# Shaping a nanobody against a phage ABA sandwich protein

The target is a phage ABA sandwich domain-containing protein from Pseudomonas, or possibly one domain of it: MDDREMLYLAAEAAGLRCNGHYPDKNGYVCLSSHTFSSGYFSPLDFNTGHALILQARLGISIDMNVVTERGFQTGWVQAYHDDGRACEDVTGGRAESAICRAIVRAAAAIREARP

The starting binder is a nanobody: EVQLVESGGGLVQPGGSLRLSCAASGYTVSTNNNGWYRQAPGKGREFVAAIFSGGDTLYADSVKGRFTISRDNSKNTVYLQMNSLRAEDTAVYYCAAQIKDDGPKTYWGQGTQVTVSS

Modelled complex:
């Protein structure tokens, strides 16, 4: 599953109305401007906080084991819900991206589990 | 008292194999999260592999396809099968546990040395 399809499924799981399979260069344009101040759904970007909105709307739980040594983070993040889950290892020395990606993947899995 | 005792480290040639064991006591492996980290000389610890309470597994990209984490619930033991070993796999390998309802604490073993050298 590529990131475009994953993001579309995650948006659908959370009831977000965004531009379907045709994102512009800034991500998926959200048809409901009141959900996001920028008008874009960009949950893989930690700085937007959009993964937190997915987590909150869907009731996604997070478990993690993140070890920090000499300024580098390593370990894993698990995002889970009865209807979907995902696991990500921490890469690049920073856990934030793994957290966001785990949440987005779990949200996409929730959508795929619906009839 | 939680204890983790690693064994199975040693000296091996590149391309060789080793199997690490982590004998756990003081908690039940099958209902908690267990994993392996490693620490090369002069570097911080890095994640290698995890096996979760539900049985799912996760691997660092650097070891995918070469390493396999597993457990034997009757022996309360976690294993790391390491195949196609490379010089960069040389490190002290640590068993780690995250016990449900103990908060964020990570329990560590003492480590076992793996050396991959001609």
């Amino acid at each position: 599953m590529d990131d475009r399809e994953m993001l579309y499924l995650a948006a659908e799981a959370a009831g977000l109305r965004c531009n379907g399979h045709y994102p512009d260069k800034n991500g998926y344009v959200c048809l409901s401007s009141h959900t996001f101040s920028s008008g874009y759904f960009s949950p893989l970007d930690f700085n937007t906080g959009h993964a937190l909105i997915l987590q909150a709307r869907l009731g996604i739980s997070i478990d993690m084991n993140v070890v920090t040594e000499r300024g580098f983070q390593t370990g894993w993040v698990q995002a889970y819900h009865d209807d979907g889950r995902a696991c990500e290892d921490v890469t690049g020395g920073r856990a934030e991206s793994a957290i966001c990606r785990a949440i987005v993947r779990a949200a996409a899995a929730i959508r795929e589990a619906r009839p | 008292e939680v204890q983790l005792v690693e064994s199975g480290g040693g000296l091996v040639q590149p391309g060789g194999s080793l199997r690490l064991s982590c004998a756990a006591s003081g908690y039940t492996v099958s209902t908690n999260n267990n994993g392996w980290y490693r620490q090369a000389p002069g570097k911080g610890r890095e994640f290698v592999a995890a096996i979760f309470s539900g049985g799912d597994t996760l691997y660092a990209d650097s070891v995918k396809g070469r390493f396999t984490i597993s457990r034997d619930n009757s022996k309360n033991t976690v294993y790391l099968q390491m195949n196609s070993l490379r010089a960069e796999d040389t490190a002290v390998y640590y068993c780690a546990a995250q016990i449900k309802d103990d908060g964020p604490k990570t329990y560590w073993g003492q480590g076992t040395q793996v050396t991959v050298s001609s």

The site lies on target strands carrying D63, M64, N65, V67, E69, T74, G75, W76, Q78, Y80, R85 and C87 to D89, plus R70 in a loop. Numbering runs sequentially along each chain, without an antibody scheme. All structures are computed, and each swap's effect is inferred from how a model rates the interface, not from measurement.

Swaps are always in the binder. Each variant is built on, and compared with, the best design so far, called the template.

## Variant 1

Binder D56 forms a salt bridge with target R85, and L58 lies against W76 and C87 to D89. Binder Q98 touches target W76 and hydrogen-bonds to the M64 backbone. What follows from D to E at position 56, L to Y at position 58 and Q to R at position 98?

Predicted affinity decreases, and the starting design remains the template. E56 keeps the bridge, R98 adds one to target D63, and Y58 bonds to the target's D89 backbone but leaves W76. That lost packing may outweigh the polar gains, though no swap is isolated.

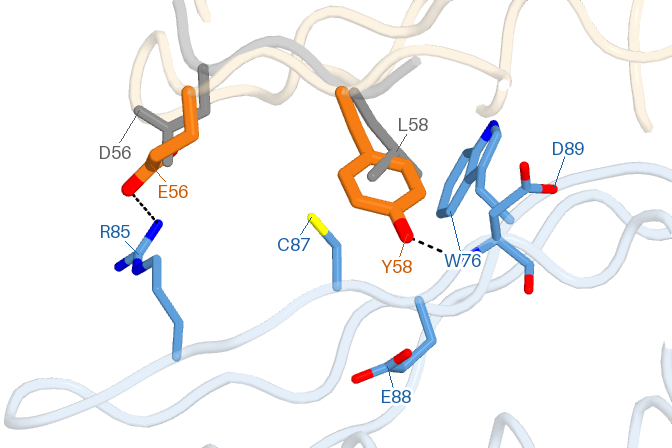
L to Y at position 58 and D to E at position 56 near target W76, R85 and D89, with old side chains gray, new ones orange and the target blue. In every panel, a dashed line is a polar contact in that particular model; the text goes by what most predictions agree on, which may be fewer bonds.

## Variant 2

Binder N33 hydrogen-bonds to target D63 and touches W76, F52 contacts W76 and C87, and L58 sits beside the same pair. How does the design fare with N to D at position 33, F to Y at position 52 and L to I at position 58?

Predicted affinity decreases sharply, and the model cannot place the binder reliably. The swaps look conservative, but all three alter neighbours of target W76, and one adds an acid near D63.

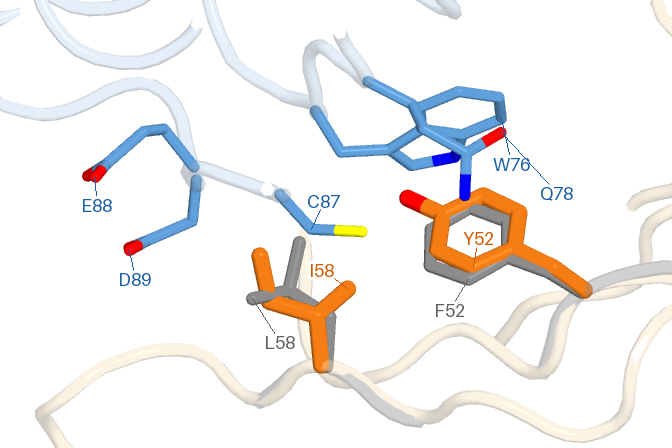
L to I at position 58 and F to Y at position 52, overlaid on the template's pose near target W76, C87 and D89.

## Variant 3

In CDR2, binder A50 grazes target W76, L58 covers W76 and C87 to D89, and Y59 just reaches D89. What comes of A to L at position 50, L to Y at position 58 and Y to S at position 59?

The result is a large decrease in predicted affinity, with no dependable binding mode. Two larger side chains might crowd target W76, but the loss of binder Y59 could also matter.

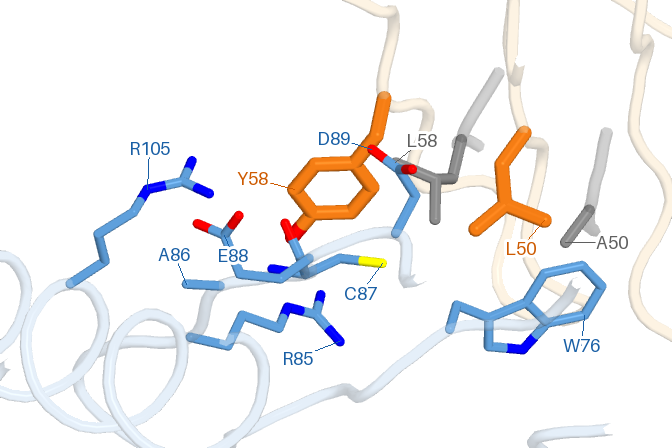
L to Y at position 58 and A to L at position 50, with target W76, C87, E88 and D89.

## Variant 4

Binder N33, in CDR1, contacts target D63 and W76. What does N to D at position 33 do alone?

Predicted affinity decreases steeply, leaving the docking uncertain. Aspartate keeps the shape but replaces a hydrogen-bond donor with a negative charge, which probably repels target D63. This swap could suffice to explain variant 2.

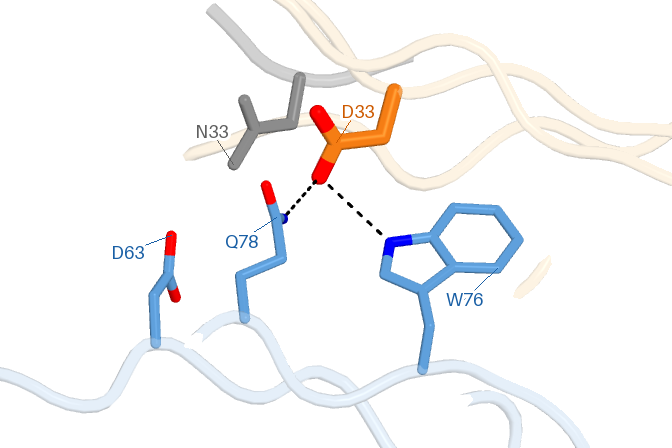
N to D at position 33, with target D63, W76 and Q78.

## Variant 5

Binder G54, in CDR2, has no lasting contact with the target. What is the effect of G to F at position 54?

Predicted affinity increases, and this variant becomes the template. The new ring rests against target Q78 and R85. It likely extends the interface, since the long side chains of glutamine and arginine offer good surfaces for an aromatic ring.

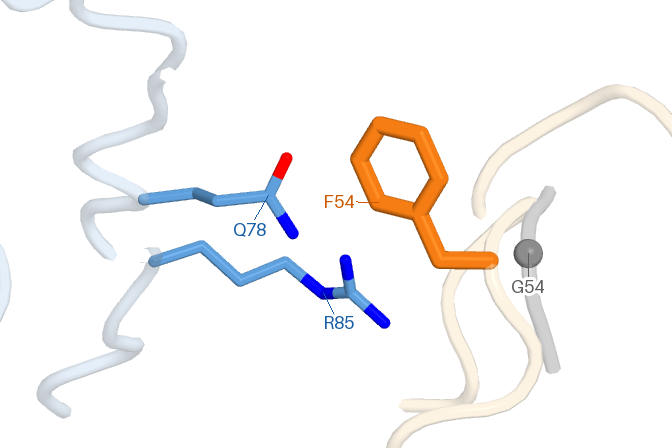
G to F at position 54, with target Q78 and R85.

## Variant 6

Binder A50 only brushes target W76. How does the interface respond to A to F at position 50?

A steep decrease in predicted affinity follows, and no convincing complex forms in the model. The light contact of alanine probably does not mean there is room for a ring.

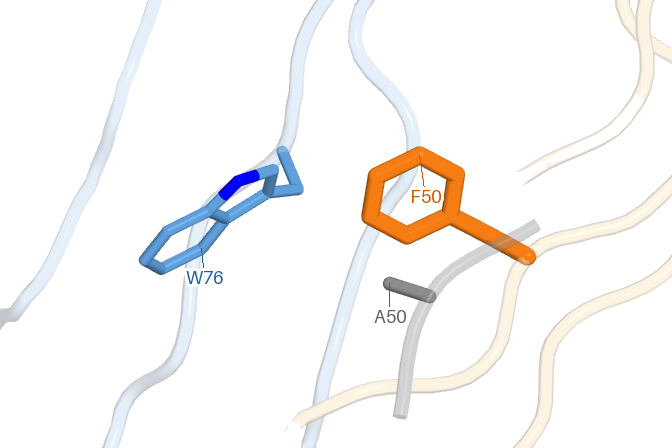
A to F at position 50, with target W76.

## Variant 7

With the same faint contact between binder A50 and target W76, what about A to Y at position 50?

Predicted affinity again decreases greatly, and the binder's placement is unresolved. Both rings fare alike, suggesting that bulk matters more here than the hydroxyl.

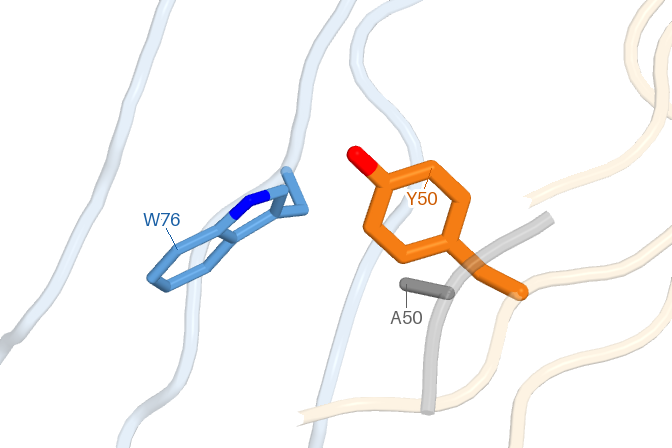
A to Y at position 50, with target W76.

## Variant 8

Binder F52 contacts target W76 and C87, D56 pairs with R85, and L58 now lies along C87 to D89. Where do F to L at position 52, D to Y at position 56 and L to D at position 58 lead?

They bring a large decrease in predicted affinity and no trustworthy structure. Removing the salt bridge and putting an acid beside target E88 and D89 are both plausible causes.

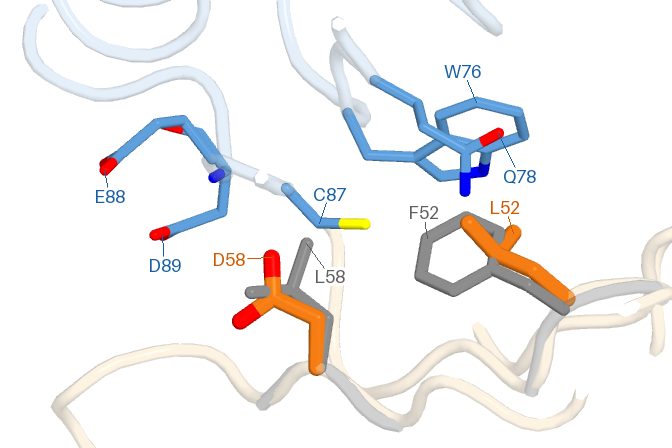
L to D at position 58 and F to L at position 52, overlaid on the template's pose near target W76, E88 and D89.

## Variant 9

Binder N33 and F52 rest on target W76, which A50 skims, and F52 also meets C87. What happens with N to Q at position 33, A to S at position 50 and F to Q at position 52?

Predicted affinity decreases heavily, and the model settles on no clear arrangement. Together the swaps make the surroundings of target W76 more polar, which may suit its broad ring poorly.

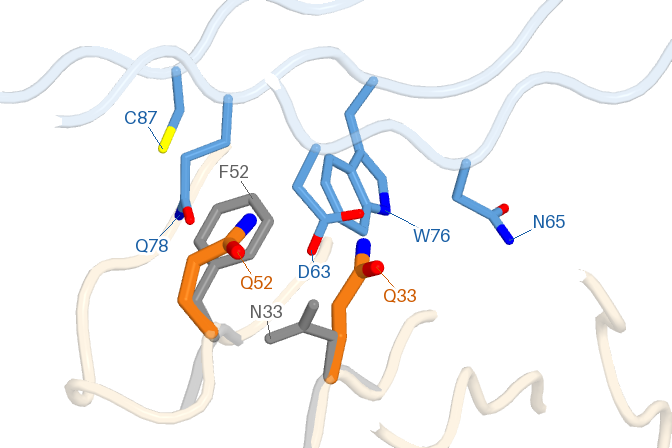
F to Q at position 52 and N to Q at position 33, overlaid on the template's pose near target D63, W76 and C87.

## Variant 10

Binder F52 touches target W76 and C87, F54 touches Q78 and R85, and T106 hydrogen-bonds to N65. What results from F to Y at position 52, F to H at position 54 and T to S at position 106?

The decrease in predicted affinity is large, and the docking is unreliable. Two nonpolar rings gain polar atoms, which may be costly to bury, but the swaps cannot be separated.

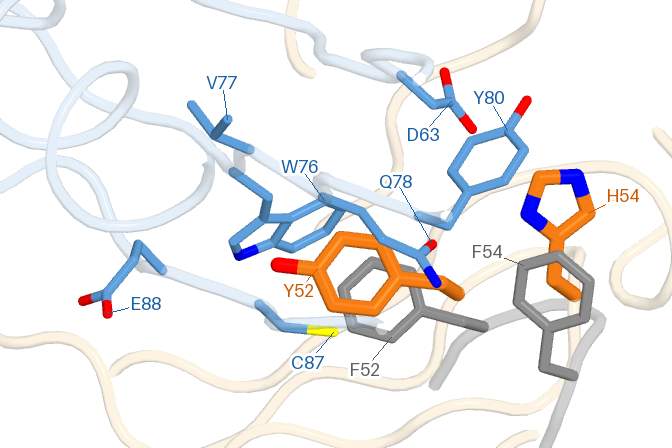
F to Y at position 52 and F to H at position 54, with target W76, Q78, Y80 and C87.

## Variant 11

Binder N33 contacts target W76, A50 lightly touches it, and D56 bridges to R85. How do N to L at position 33, A to V at position 50 and D to E at position 56 play out?

Predicted affinity decreases drastically, with no credible placement. E56 keeps its bridge in variant 1, so crowding around target W76 is the likelier cause.

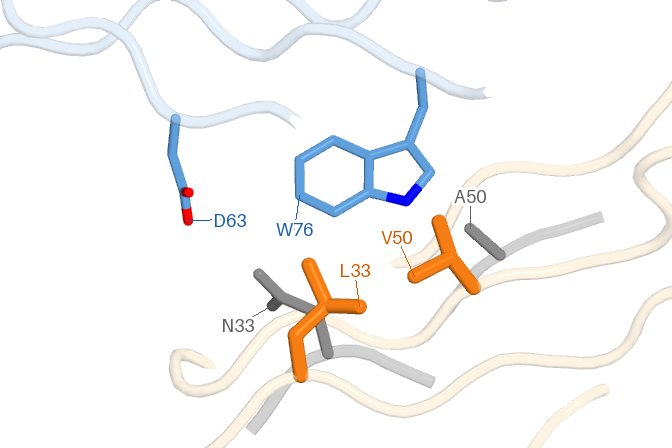
N to L at position 33 and A to V at position 50, with target D63 and W76.

## Variant 12

Binder L58 lies against target C87 and the acidic E88 and D89. What does L to R at position 58 bring?

Predicted affinity decreases sharply, and the model loses its grip on the complex. Despite the nearby acids, this position apparently depends on leucine's compact, nonpolar fit.

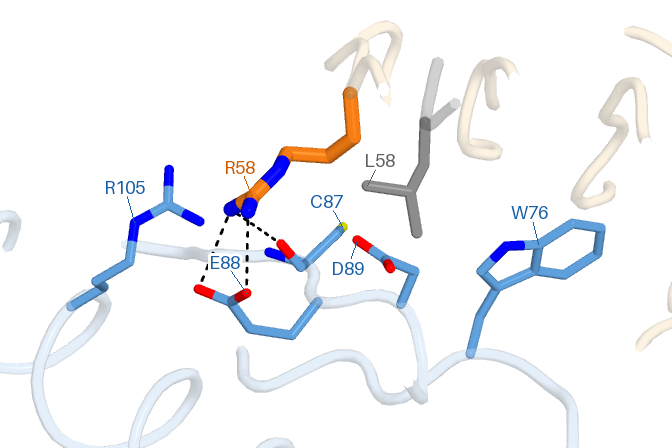
L to R at position 58, with target W76, C87, E88, D89 and R105.

## Variant 13

Binder T28 and S53 make no persistent target contact, while Q98, in CDR3, bonds to the target's M64 backbone and touches W76. What follows from T to S at position 28, S to R at position 53 and Q to L at position 98?

Predicted affinity increases, and all three swaps enter the template. R53 forms a salt bridge with target D63, and both hydrogen-bonds to and leans on Y80. L98 gives up the backbone bond and lies against target D63 and W76, while S28 stays clear. Charge pairing and nonpolar cover may both help, but neither is tested alone.

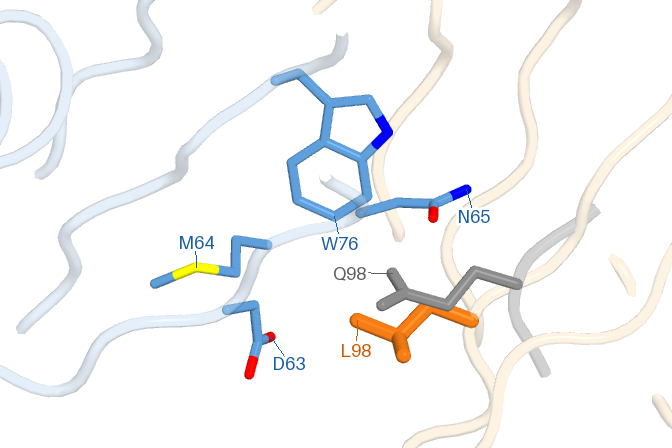
Q to L at position 98, with target D63, M64, N65 and W76.

## Variant 14

Binder F52 now meets target W76, Q78 and C87, F54 meets Q78, Y80 and R85, and L58 meets C87 to D89. What is the outcome of F to L at position 52, F to L at position 54 and L to E at position 58?

Predicted affinity shows a large decrease, and the binding mode is unclear. As in variant 8, an acid faces target E88 and D89, although losing two rings may contribute.

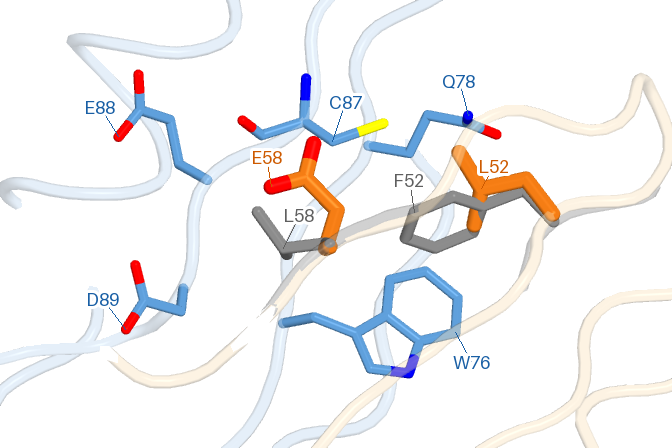
L to E at position 58 and F to L at position 52, overlaid on the template's pose near target W76, E88 and D89.

## Variant 15

Binder A50 now sits against target W76, F54 spans Q78, Y80 and R85, and D56 pairs with R85. What comes of A to D at position 50, F to Y at position 54 and D to S at position 56?

Predicted affinity decreases steeply, without a reliable docking. Burying a charge against target W76 or removing the bridge to R85 could each be responsible.

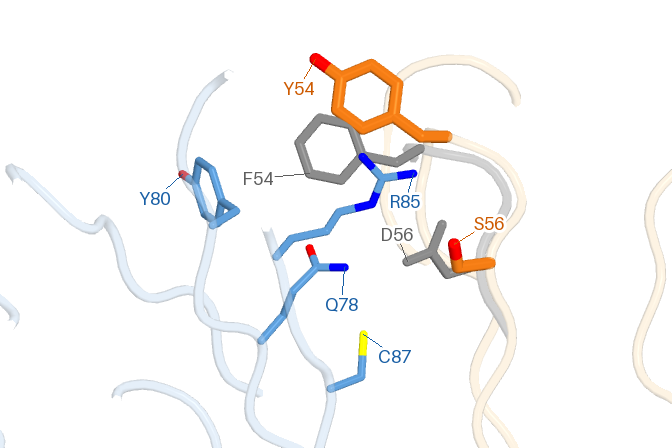
F to Y at position 54 and D to S at position 56, overlaid on the template's pose near target Q78, Y80 and R85.

## Variant 16

Binder A96, in CDR3, just reaches target N65. What does A to L at position 96 do?

Predicted affinity decreases, so the template stands. L96 makes fuller contact with target N65, but binder L98 loses touch with D63. The added bulk may nudge the loop out of place.

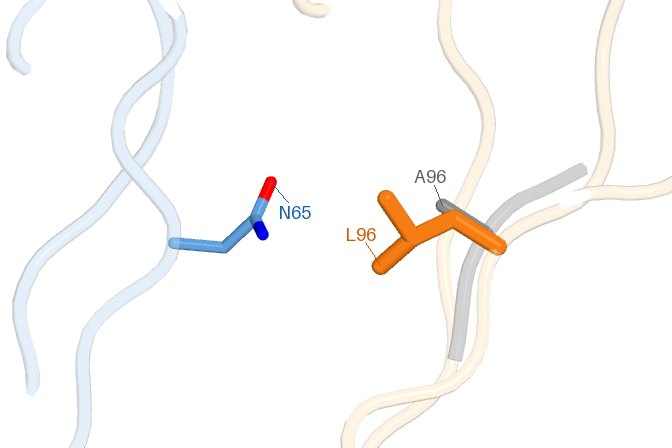
A to L at position 96, with target N65.

## Variant 17

Binder F52 and F54 together cover target W76, Q78, Y80, R85 and C87, and T106 now only grazes N65. How does the design fare with F to W at position 52, F to W at position 54 and T to Q at position 106?

A large decrease in predicted affinity results, and the complex is poorly defined. Two tryptophans so close together may be more than this surface can accommodate.

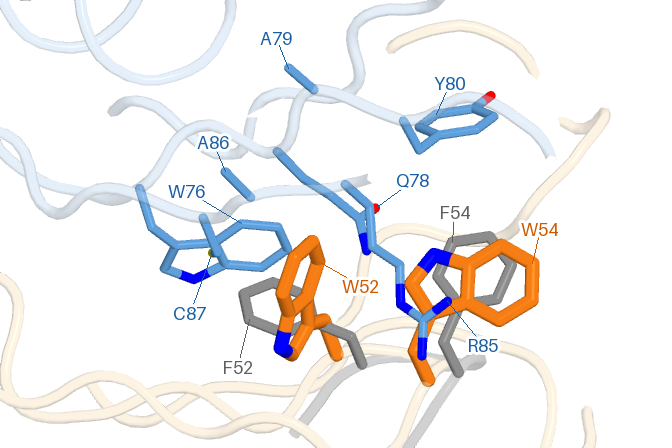
F to W at positions 52 and 54, with target W76, Q78, Y80, R85 and C87.

## Variant 18

Binder F52 contacts target W76, Q78 and C87, L98 contacts D63 and W76, and T106 brushes N65. What happens with F to Y at position 52, L to K at position 98 and T to H at position 106?

Predicted affinity decreases greatly, and the binder finds no convincing position. Polar groups may disturb the cover over target W76. Every variant with binder Y52 fares badly, but it never appears alone.

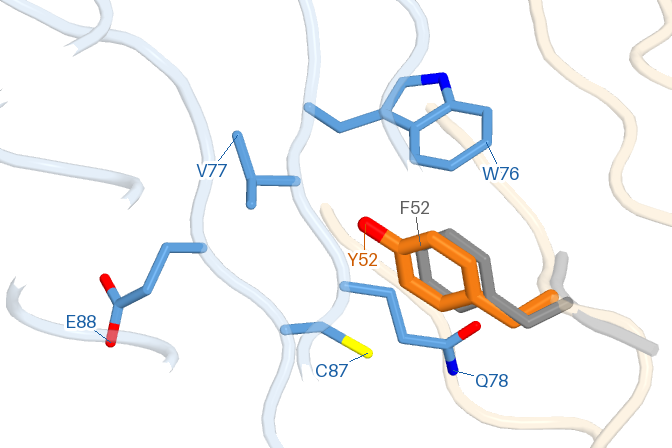
F to Y at position 52, with target W76, Q78 and C87.

## Variant 19

Binder T31 and N34, in CDR1, have no regular target contact, and F52 lies on target W76, Q78 and C87. What results from T to S at position 31, N to H at position 34 and F to L at position 52?

Predicted affinity increases, and the three swaps are kept. L52 retains all three partners, while S31 and H34 stay off the target. Binder D56 gains a hydrogen bond to target Q78, L58 regains W76, and F47 takes over packing on T74 from Y37. The smaller leucine may let its neighbours settle closer, or the CDR1 swaps may act indirectly. The losses in variants 8 and 14 therefore may owe more to their other swaps than to L52.

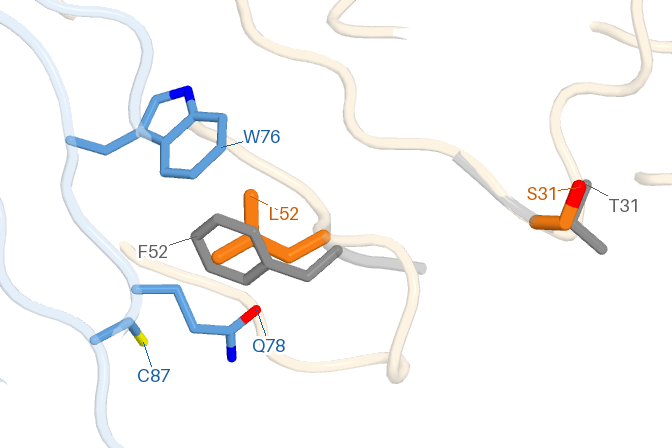
F to L at position 52 and T to S at position 31, with target W76, Q78 and C87.

## What the target wants

The best design is variant 19, which also carries the swaps of variants 5 and 13. Its predicted affinity is far above that of the start, and its interface is modelled with confidence.

Its sequence is: EVQLVESGGGLVQPGGSLRLSCAASGYSVSSNNHGWYRQAPGKGREFVAAILRFGDTLYADSVKGRFTISRDNSKNTVYLQMNSLRAEDTAVYYCAALIKDDGPKTYWGQGTQVTVSS

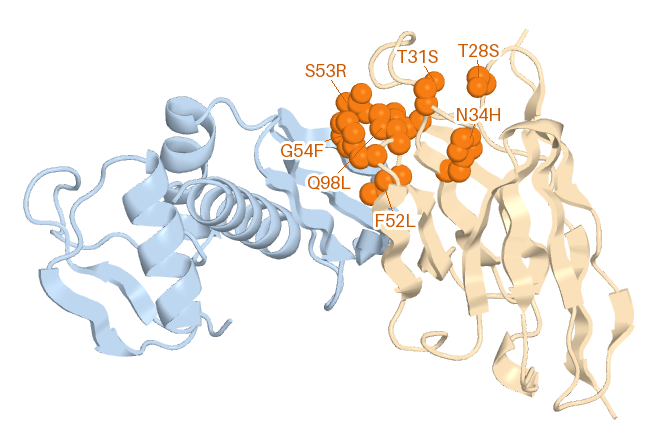
The final complex, with the target pale blue, the binder pale orange and side chains that differ from the start as orange spheres.

The predictions favor a snug, mostly nonpolar surround for target W76, made by binder N33, F47, A50, L52, L58 and L98. Position 50 does best small, position 58 as leucine, and position 52 as leucine or phenylalanine.

Beside this core, they favor phenylalanine at position 54 over target Q78, Y80 and R85, the only gain traced to a single swap. Opposite charges flank it, with binder R53 facing target D63 and binder D56 facing target R85. The framework, never varied, supplies the rest: binder Y37 bonds to target N65, R45 pairs with E69, and W108 rests on V67.

The clearest things to avoid in the binder are aspartate at position 33, aromatic rings at 50, arginine at 58 and leucine at 96. Acids at 58 and tyrosine at 52 also look unfavorable, though that evidence comes only from combined swaps.